The target is a dynein light chain from Metakinetoplastina. Its binding site combines one face of a helix, the neighbouring strands and an adjoining loop, and the design is a 63-residue minibinder.

Target sequence: MSSGSHRSPSAMRPSTRISSIGATSNRSSTHNTETELDPFVASLSRVTVYTDIPDKTLQRIMSITVDAYNRFVLVPTRNTWRKEEGSRKELEREVERTALRDIAQAVKVNVEAALGGTWHVIYGRSFATYVTHQQRCFCHFQLDGANVVVWRHGG

Starting binder sequence: MKDKYMVTFTNVEDPEDVAVVFFPSERSVYEFLKSFLKPKKKGIYKFRQKYGGIEIEVEVTEL

Modelled complex:
Amino acid sequence: MSSGSHRSPSAMRPSTRISSIGATSNRSSTHNTETELDPFVASLSRVTVYTDIPDKTLQRIMSITVDAYNRFVLVPTRNTWRKEEGSRKELEREVERTALRDIAQAVKVNVEAALGGTWHVIYGRSFATYVTHQQRCFCHFQLDGANVVVWRHGG
Amino acid sequence: MKDKYMVTFTNVEDPEDVAVVFFPSERSVYEFLKSFLKPKKKGIYKFRQKYGGIEIEVEVTEL
């Protein structure tokens, strides 16, 4: 097999300040991903409805979900939206509707990669709350009004 | 790519109200649906049932 491994062009590196050890003021800094610096991402509402998992795990799942939402909804919306064509929010909902499979699948894949084990993900606007009350070891949160329910197989 | 099945839930009276979930096998789909609905069979199919005060359409598809 003659394909060599290549270093792909990398995304802009985080500041080397993050790798500093013992800097006097860095204890008070909040670490943010580049996705969270995007104003359209930062403005997404994030509401925890119920959880029986550790908060750190919940925040990691939320972050993964926000990243999938940005990839499949916000980026495509930004690429096609024009001010004269109406509400950006309405276009976001239309884009989201066509991407439900991709969002749920990406969240599942990335949660399993990050946390290990087998996880299940439900993503939908209002219906998902009716199917989730029977599961254990899960979280339910709303991302900009969408219901996201994630649980570990076998609790 | 472990999952082979997708289940789609649609509110019959509001088709914009949709949710999806993935499973690796027909058995896992059936066990999930049976926990709160009355699926009539395993496999690929579509059915309607009331749950939570709404009528839902459940569709099981192979990826």

All structures and binding effects described here are computed, not measured. Every edit is made in the binder and compared with the running best, which is initially the starting design.

## Step 1: A19P

With A19P, in the loop before the binder's second strand, the design is predicted to bind more tightly. Ala19 packs against target Phe127, whereas proline only grazes target Leu100, Ile122, Tyr123 and Gly124. These contacts hardly explain the gain, but the ring may hold the loop in a favourable shape. The edit is kept.

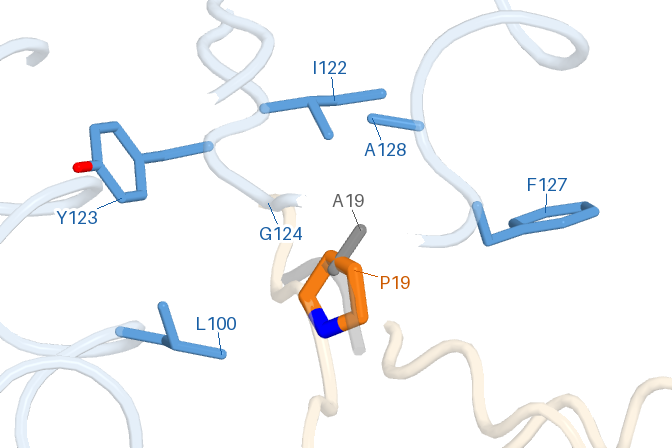
A19P near target Leu100, Ile122 and Phe127, with the old side chain gray, the new one orange and target residues blue. Throughout, dashed lines are the polar contacts of just the one model drawn; a bond that most other predictions lack is treated as absent in the text.

## Step 2: I56D

I56D, on the fourth strand, is expected to give a stronger binder. Isoleucine rests on target Phe127, while aspartate hydrogen-bonds to the backbone of target Ala128, and binder Asn11 gains a bond to the backbone of target Ser126. Exposed backbone in this target loop seems to reward a polar partner. Asp56 joins the running best.

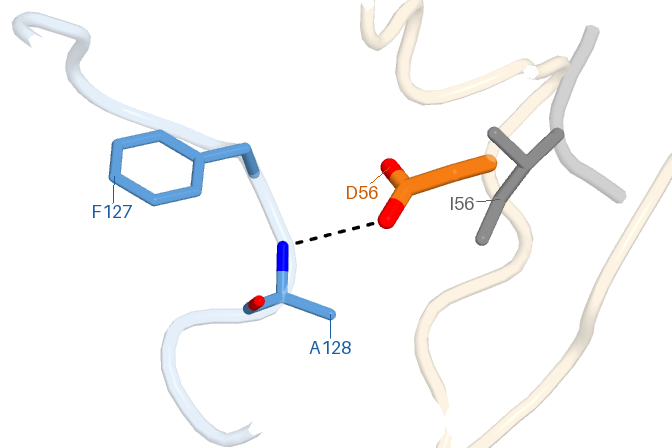
I56D with target Phe127 and Ala128.

## Step 3: F32S and D56Y

F32S in the helix and D56Y on the fourth strand together yield a design predicted to bind far more weakly. The pair removes the packing on target Trp151 and the aspartate's bond to target Ala128, and no reliable complex emerges. Either loss could be responsible.

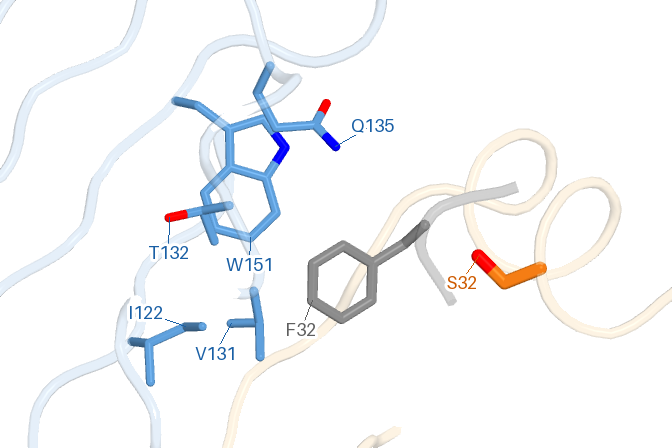
F32S, overlaid on the earlier pose, near target Ile122, Val131 and Trp151.

## Step 4: F22L

The F22L variant, altered on the second strand, is expected to be a weaker binder. Phe22 lies against Arg101, Gln105 and Lys108 of the target helix and makes a backbone hydrogen bond with target His120. Leucine retains only Gln105, probably because it cannot span the surface that the ring covers.

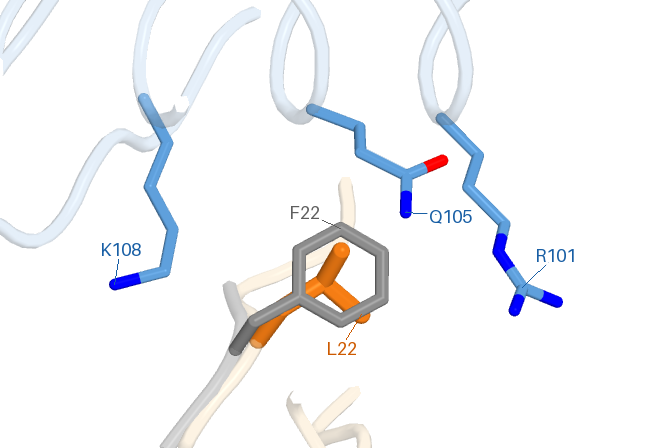
F22L with target Arg101, Gln105 and Lys108.

## Step 5: F23L

At the next position on that strand, F23L is predicted to bind much more weakly. Phe23 packs against target His120 and Trp151, and with leucine the binder's placement becomes uncertain. These two target rings appear to need a flat aromatic partner rather than just a hydrophobic one.

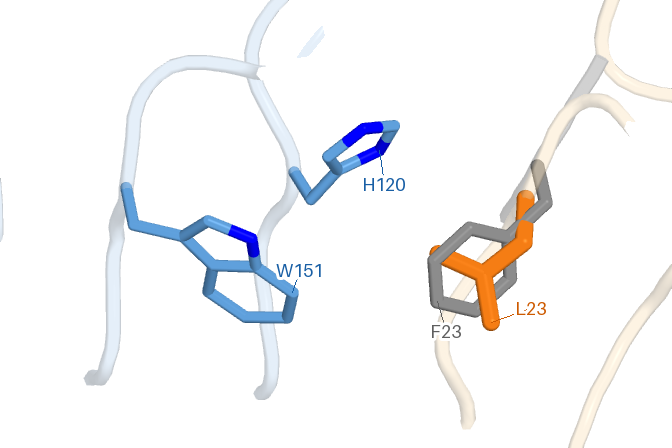
F23L with target His120 and Trp151.

## Step 6: F36R

Placing F36R in the binder's helix is expected to produce a weaker binder. Phenylalanine contacts target Val131, whereas arginine lies against target Tyr130 in a shifted binding position. A flexible, charged side chain may fit this nonpolar patch poorly.

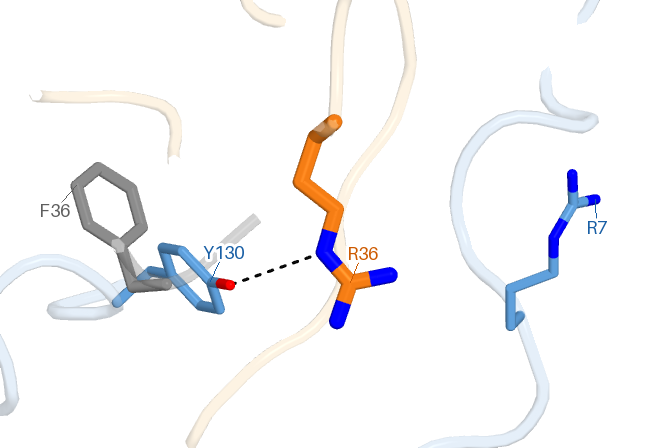
F36R with target Arg7 and Tyr130, the old binder overlaid on the new pose.

## Step 7: F22E

With F22E on the second strand, the design is predicted to bind far more weakly. Glutamate might seem suited to target Arg101 and Lys108, yet the model finds no dependable binding arrangement. The ring's packing along these long side chains likely matters more than an opposite charge.

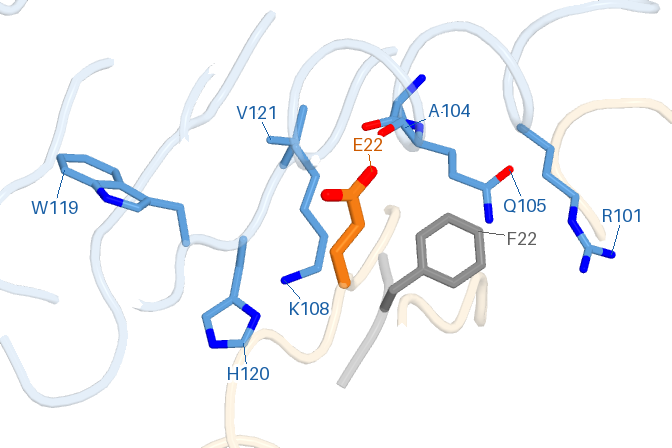
F22E, overlaid on the earlier pose, near target Arg101, Gln105 and Lys108.

## Step 8: P19T

The loop edit P19T is expected to make a much weaker binder. In the running best, Pro19 nestles against target Ile122, Gly124 and Phe127, but the threonine variant cannot be placed with confidence. As with alanine, the missing backbone restraint may be the cost.

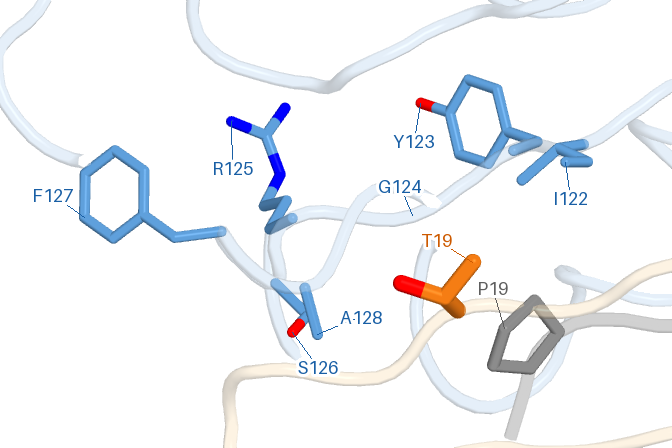
P19T with target Ile122, Gly124 and Phe127.

## Step 9: F22G and F36M

Combining F22G on the second strand with F36M in the helix gives a design predicted to bind far more weakly. The rings that meet the target helix and target Val131 both disappear, and no credible complex remains. Losing Phe22 is consistent with earlier results, but methionine's own effect is unresolved.

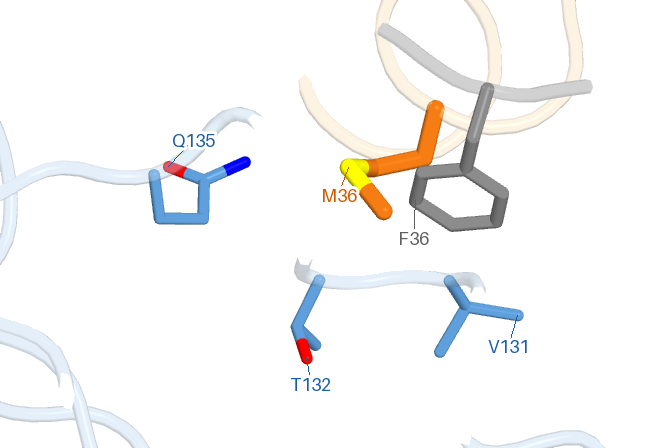
F36M, overlaid on the earlier pose, near target Val131, Thr132 and Gln135.

## Step 10: F23S

F23S, on the second strand, is expected to give a far weaker binder. Small, polar serine offers little to replace the ring against target His120 and Trp151, and the modelled complex is unreliable. Together with leucine, this points to an aromatic requirement.

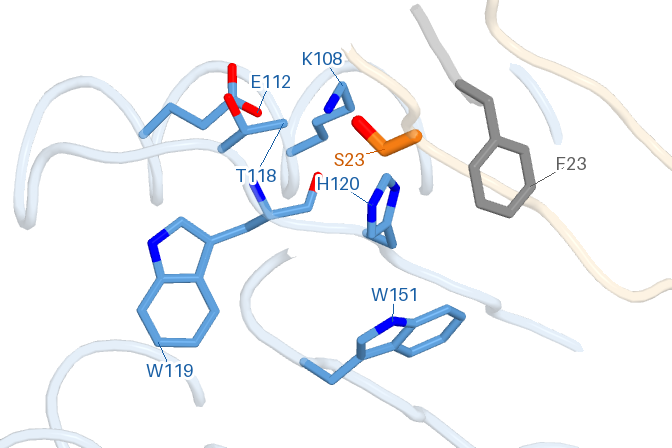
F23S, overlaid on the earlier pose, near target His120 and Trp151.

## Step 11: F9L and D17Y

A design carrying F9L on the first strand and D17Y in the following loop is predicted to bind more tightly. Leu9 packs against target Phe127, which Phe9 only brushes. Tyr17 gives up the aspartate's bonds to target Ser126, keeps one to the backbone of target Arg125 and spreads over target Arg97, Leu100 and Gly124. Binder Asp14 also gains a salt bridge with Arg97.

Broader packing plausibly helps, although neither edit can be credited alone. Both enter the running best.

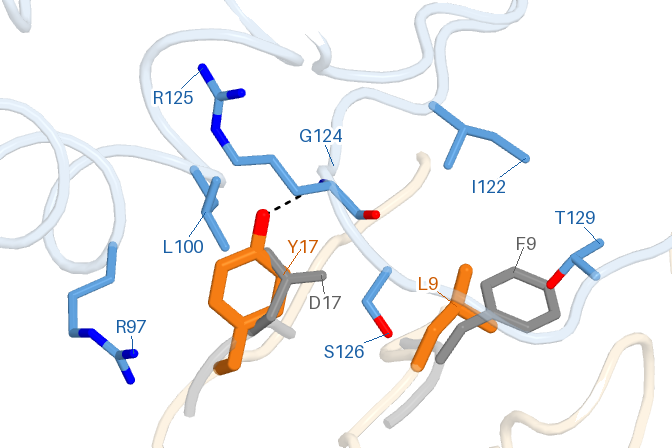
D17Y and F9L near target Arg97, Leu100, Gly124 and Arg125.

## Step 12: S35A

The helix edit S35A is expected to yield a much weaker binder. Ser35 only skims target Tyr130 and Thr132, and alanine makes no consistent contact. The binder shifts, and its Asn11 loses a hydrogen bond to target Ser126. The serine's slight contacts do not account for so large an effect.

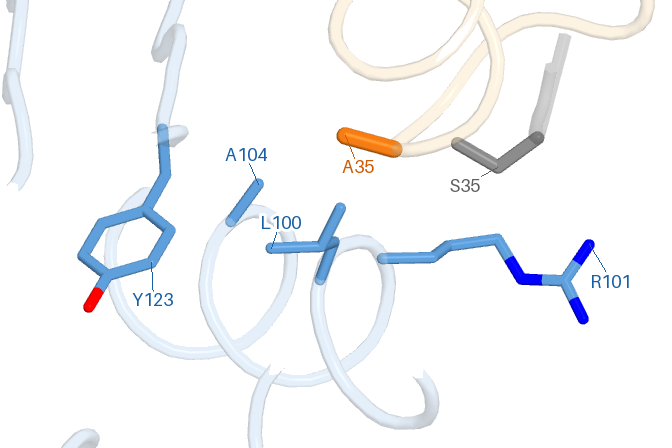
S35A with target Leu100, Arg101 and Tyr123, the old binder overlaid on the new pose.

## Step 13: D56I

With D56I restoring the original residue on the fourth strand, the design is predicted to bind far more weakly. Aspartate packs against target Phe127 and Ala128 and bonds to the latter's backbone, while isoleucine merely grazes Phe127. Binder Asn11 and Asp14 also lose their links to target Ser126 and Arg97. This supports a role for Asp56 as a polar anchor.

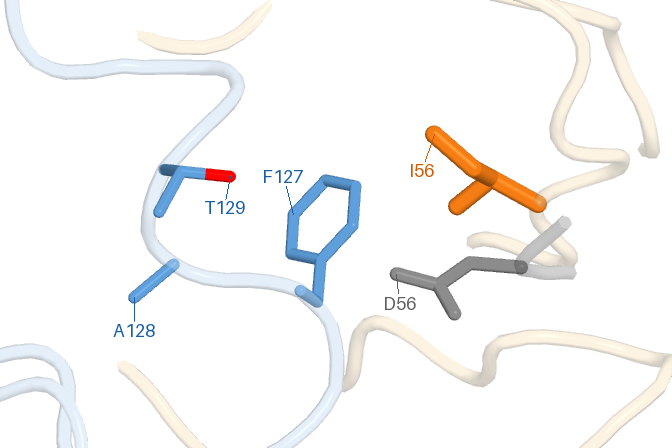
D56I with target Phe127, Ala128 and Thr129.

## Step 14: V18I

The loop variant V18I is predicted to bind about as tightly as the running best. Valine and isoleucine each make only glancing contact with target Leu100, so the extra carbon seems to have little to pack against. Val18 is retained.

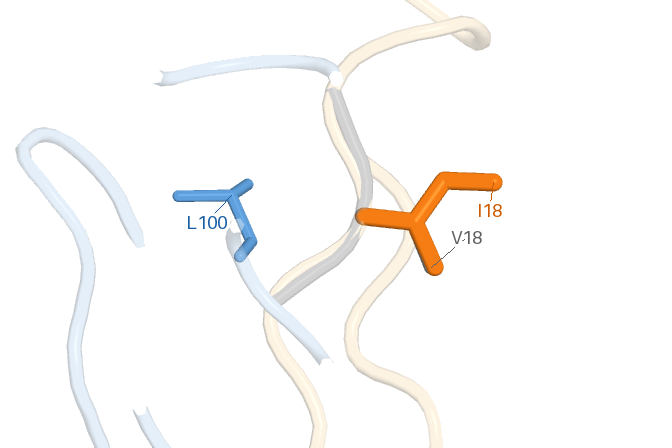
V18I with target Leu100.

## Step 15: V20Y and S28N

V20Y on the second strand and S28N in the helix are together expected to make a far weaker binder. Tyr20 adds target Leu100 to valine's contact with target Arg101, and Asn28 hydrogen-bonds to target His153, which serine scarcely reaches. However, binder Pro19 loses Leu100 and binder Asn11 loses target Ser126. Tyrosine may crowd the loop, but the two effects cannot be separated.

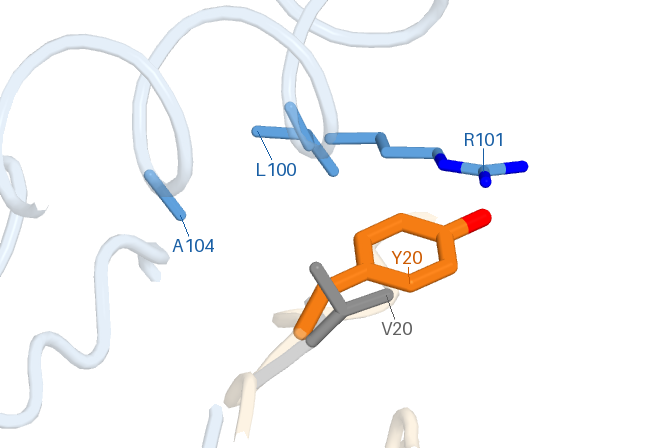
V20Y with target Leu100, Arg101 and Ala104.

## Step 16: E31I and D56Y

Pairing E31I in the helix with D56Y on the fourth strand gives a design predicted to bind much more weakly. Glu31 lightly touches target His153, and isoleucine finds no lasting partner. Tyr56 packs on target Phe127 but lacks the bond to target Ala128. That loss is a plausible cause, given step 13, though E31I may contribute.

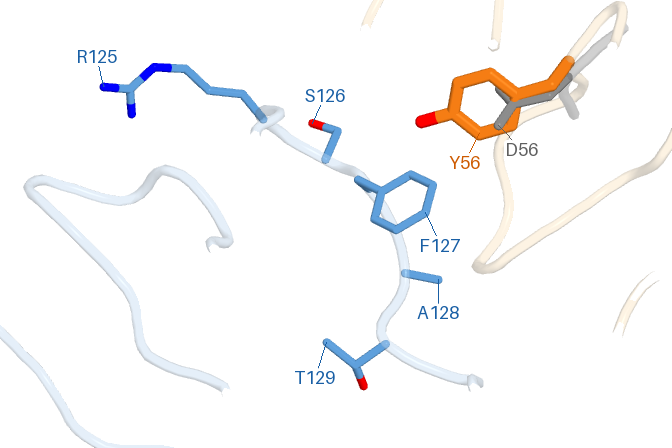
D56Y with target Phe127, Ala128 and Thr129.

## Final design

The overall best is the design from step 11, carrying F9L, D17Y, A19P and I56D. It is predicted to bind far more tightly than the starting design, with a confidently modelled interface.

Final binder sequence: MKDKYMVTLTNVEDPEYVPVVFFPSERSVYEFLKSFLKPKKKGIYKFRQKYGGIEDEVEVTEL

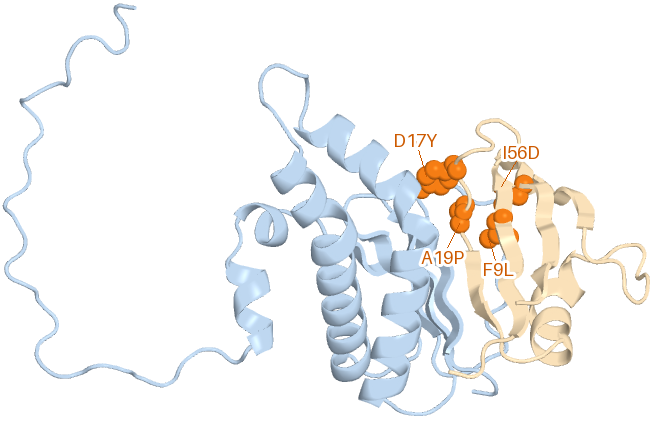
The final complex, with the target pale blue, the binder pale orange and side chains that differ from the start as orange spheres.

## What the target favours

The predictions favour an aromatic core on the binder's second strand, with Phe22 along the target helix and Phe23 against target His120 and Trp151. Phe32 and Phe36 extend the packing from the binder's helix, although Phe32 is never tested alone.

Around the target loop, the models prefer proline at binder position 19 and aspartate at 56, where it can accept a hydrogen bond from the backbone of target Ala128. Leu9 and Tyr17 are favoured as a pair, packing on target Phe127 and on Arg97 and Leu100, respectively. Binder Asn11 and Asp14 add polar links to target Ser126 and Arg97.

The predictions argue against replacing Phe22 or Phe23 with smaller or polar residues, and against threonine at 19, alanine at 35, arginine at 36 or a hydrophobic side chain at 56. Added bulk offers no expected benefit at 18, and new contacts at 20 and 28 appear not to repay the loss of established ones.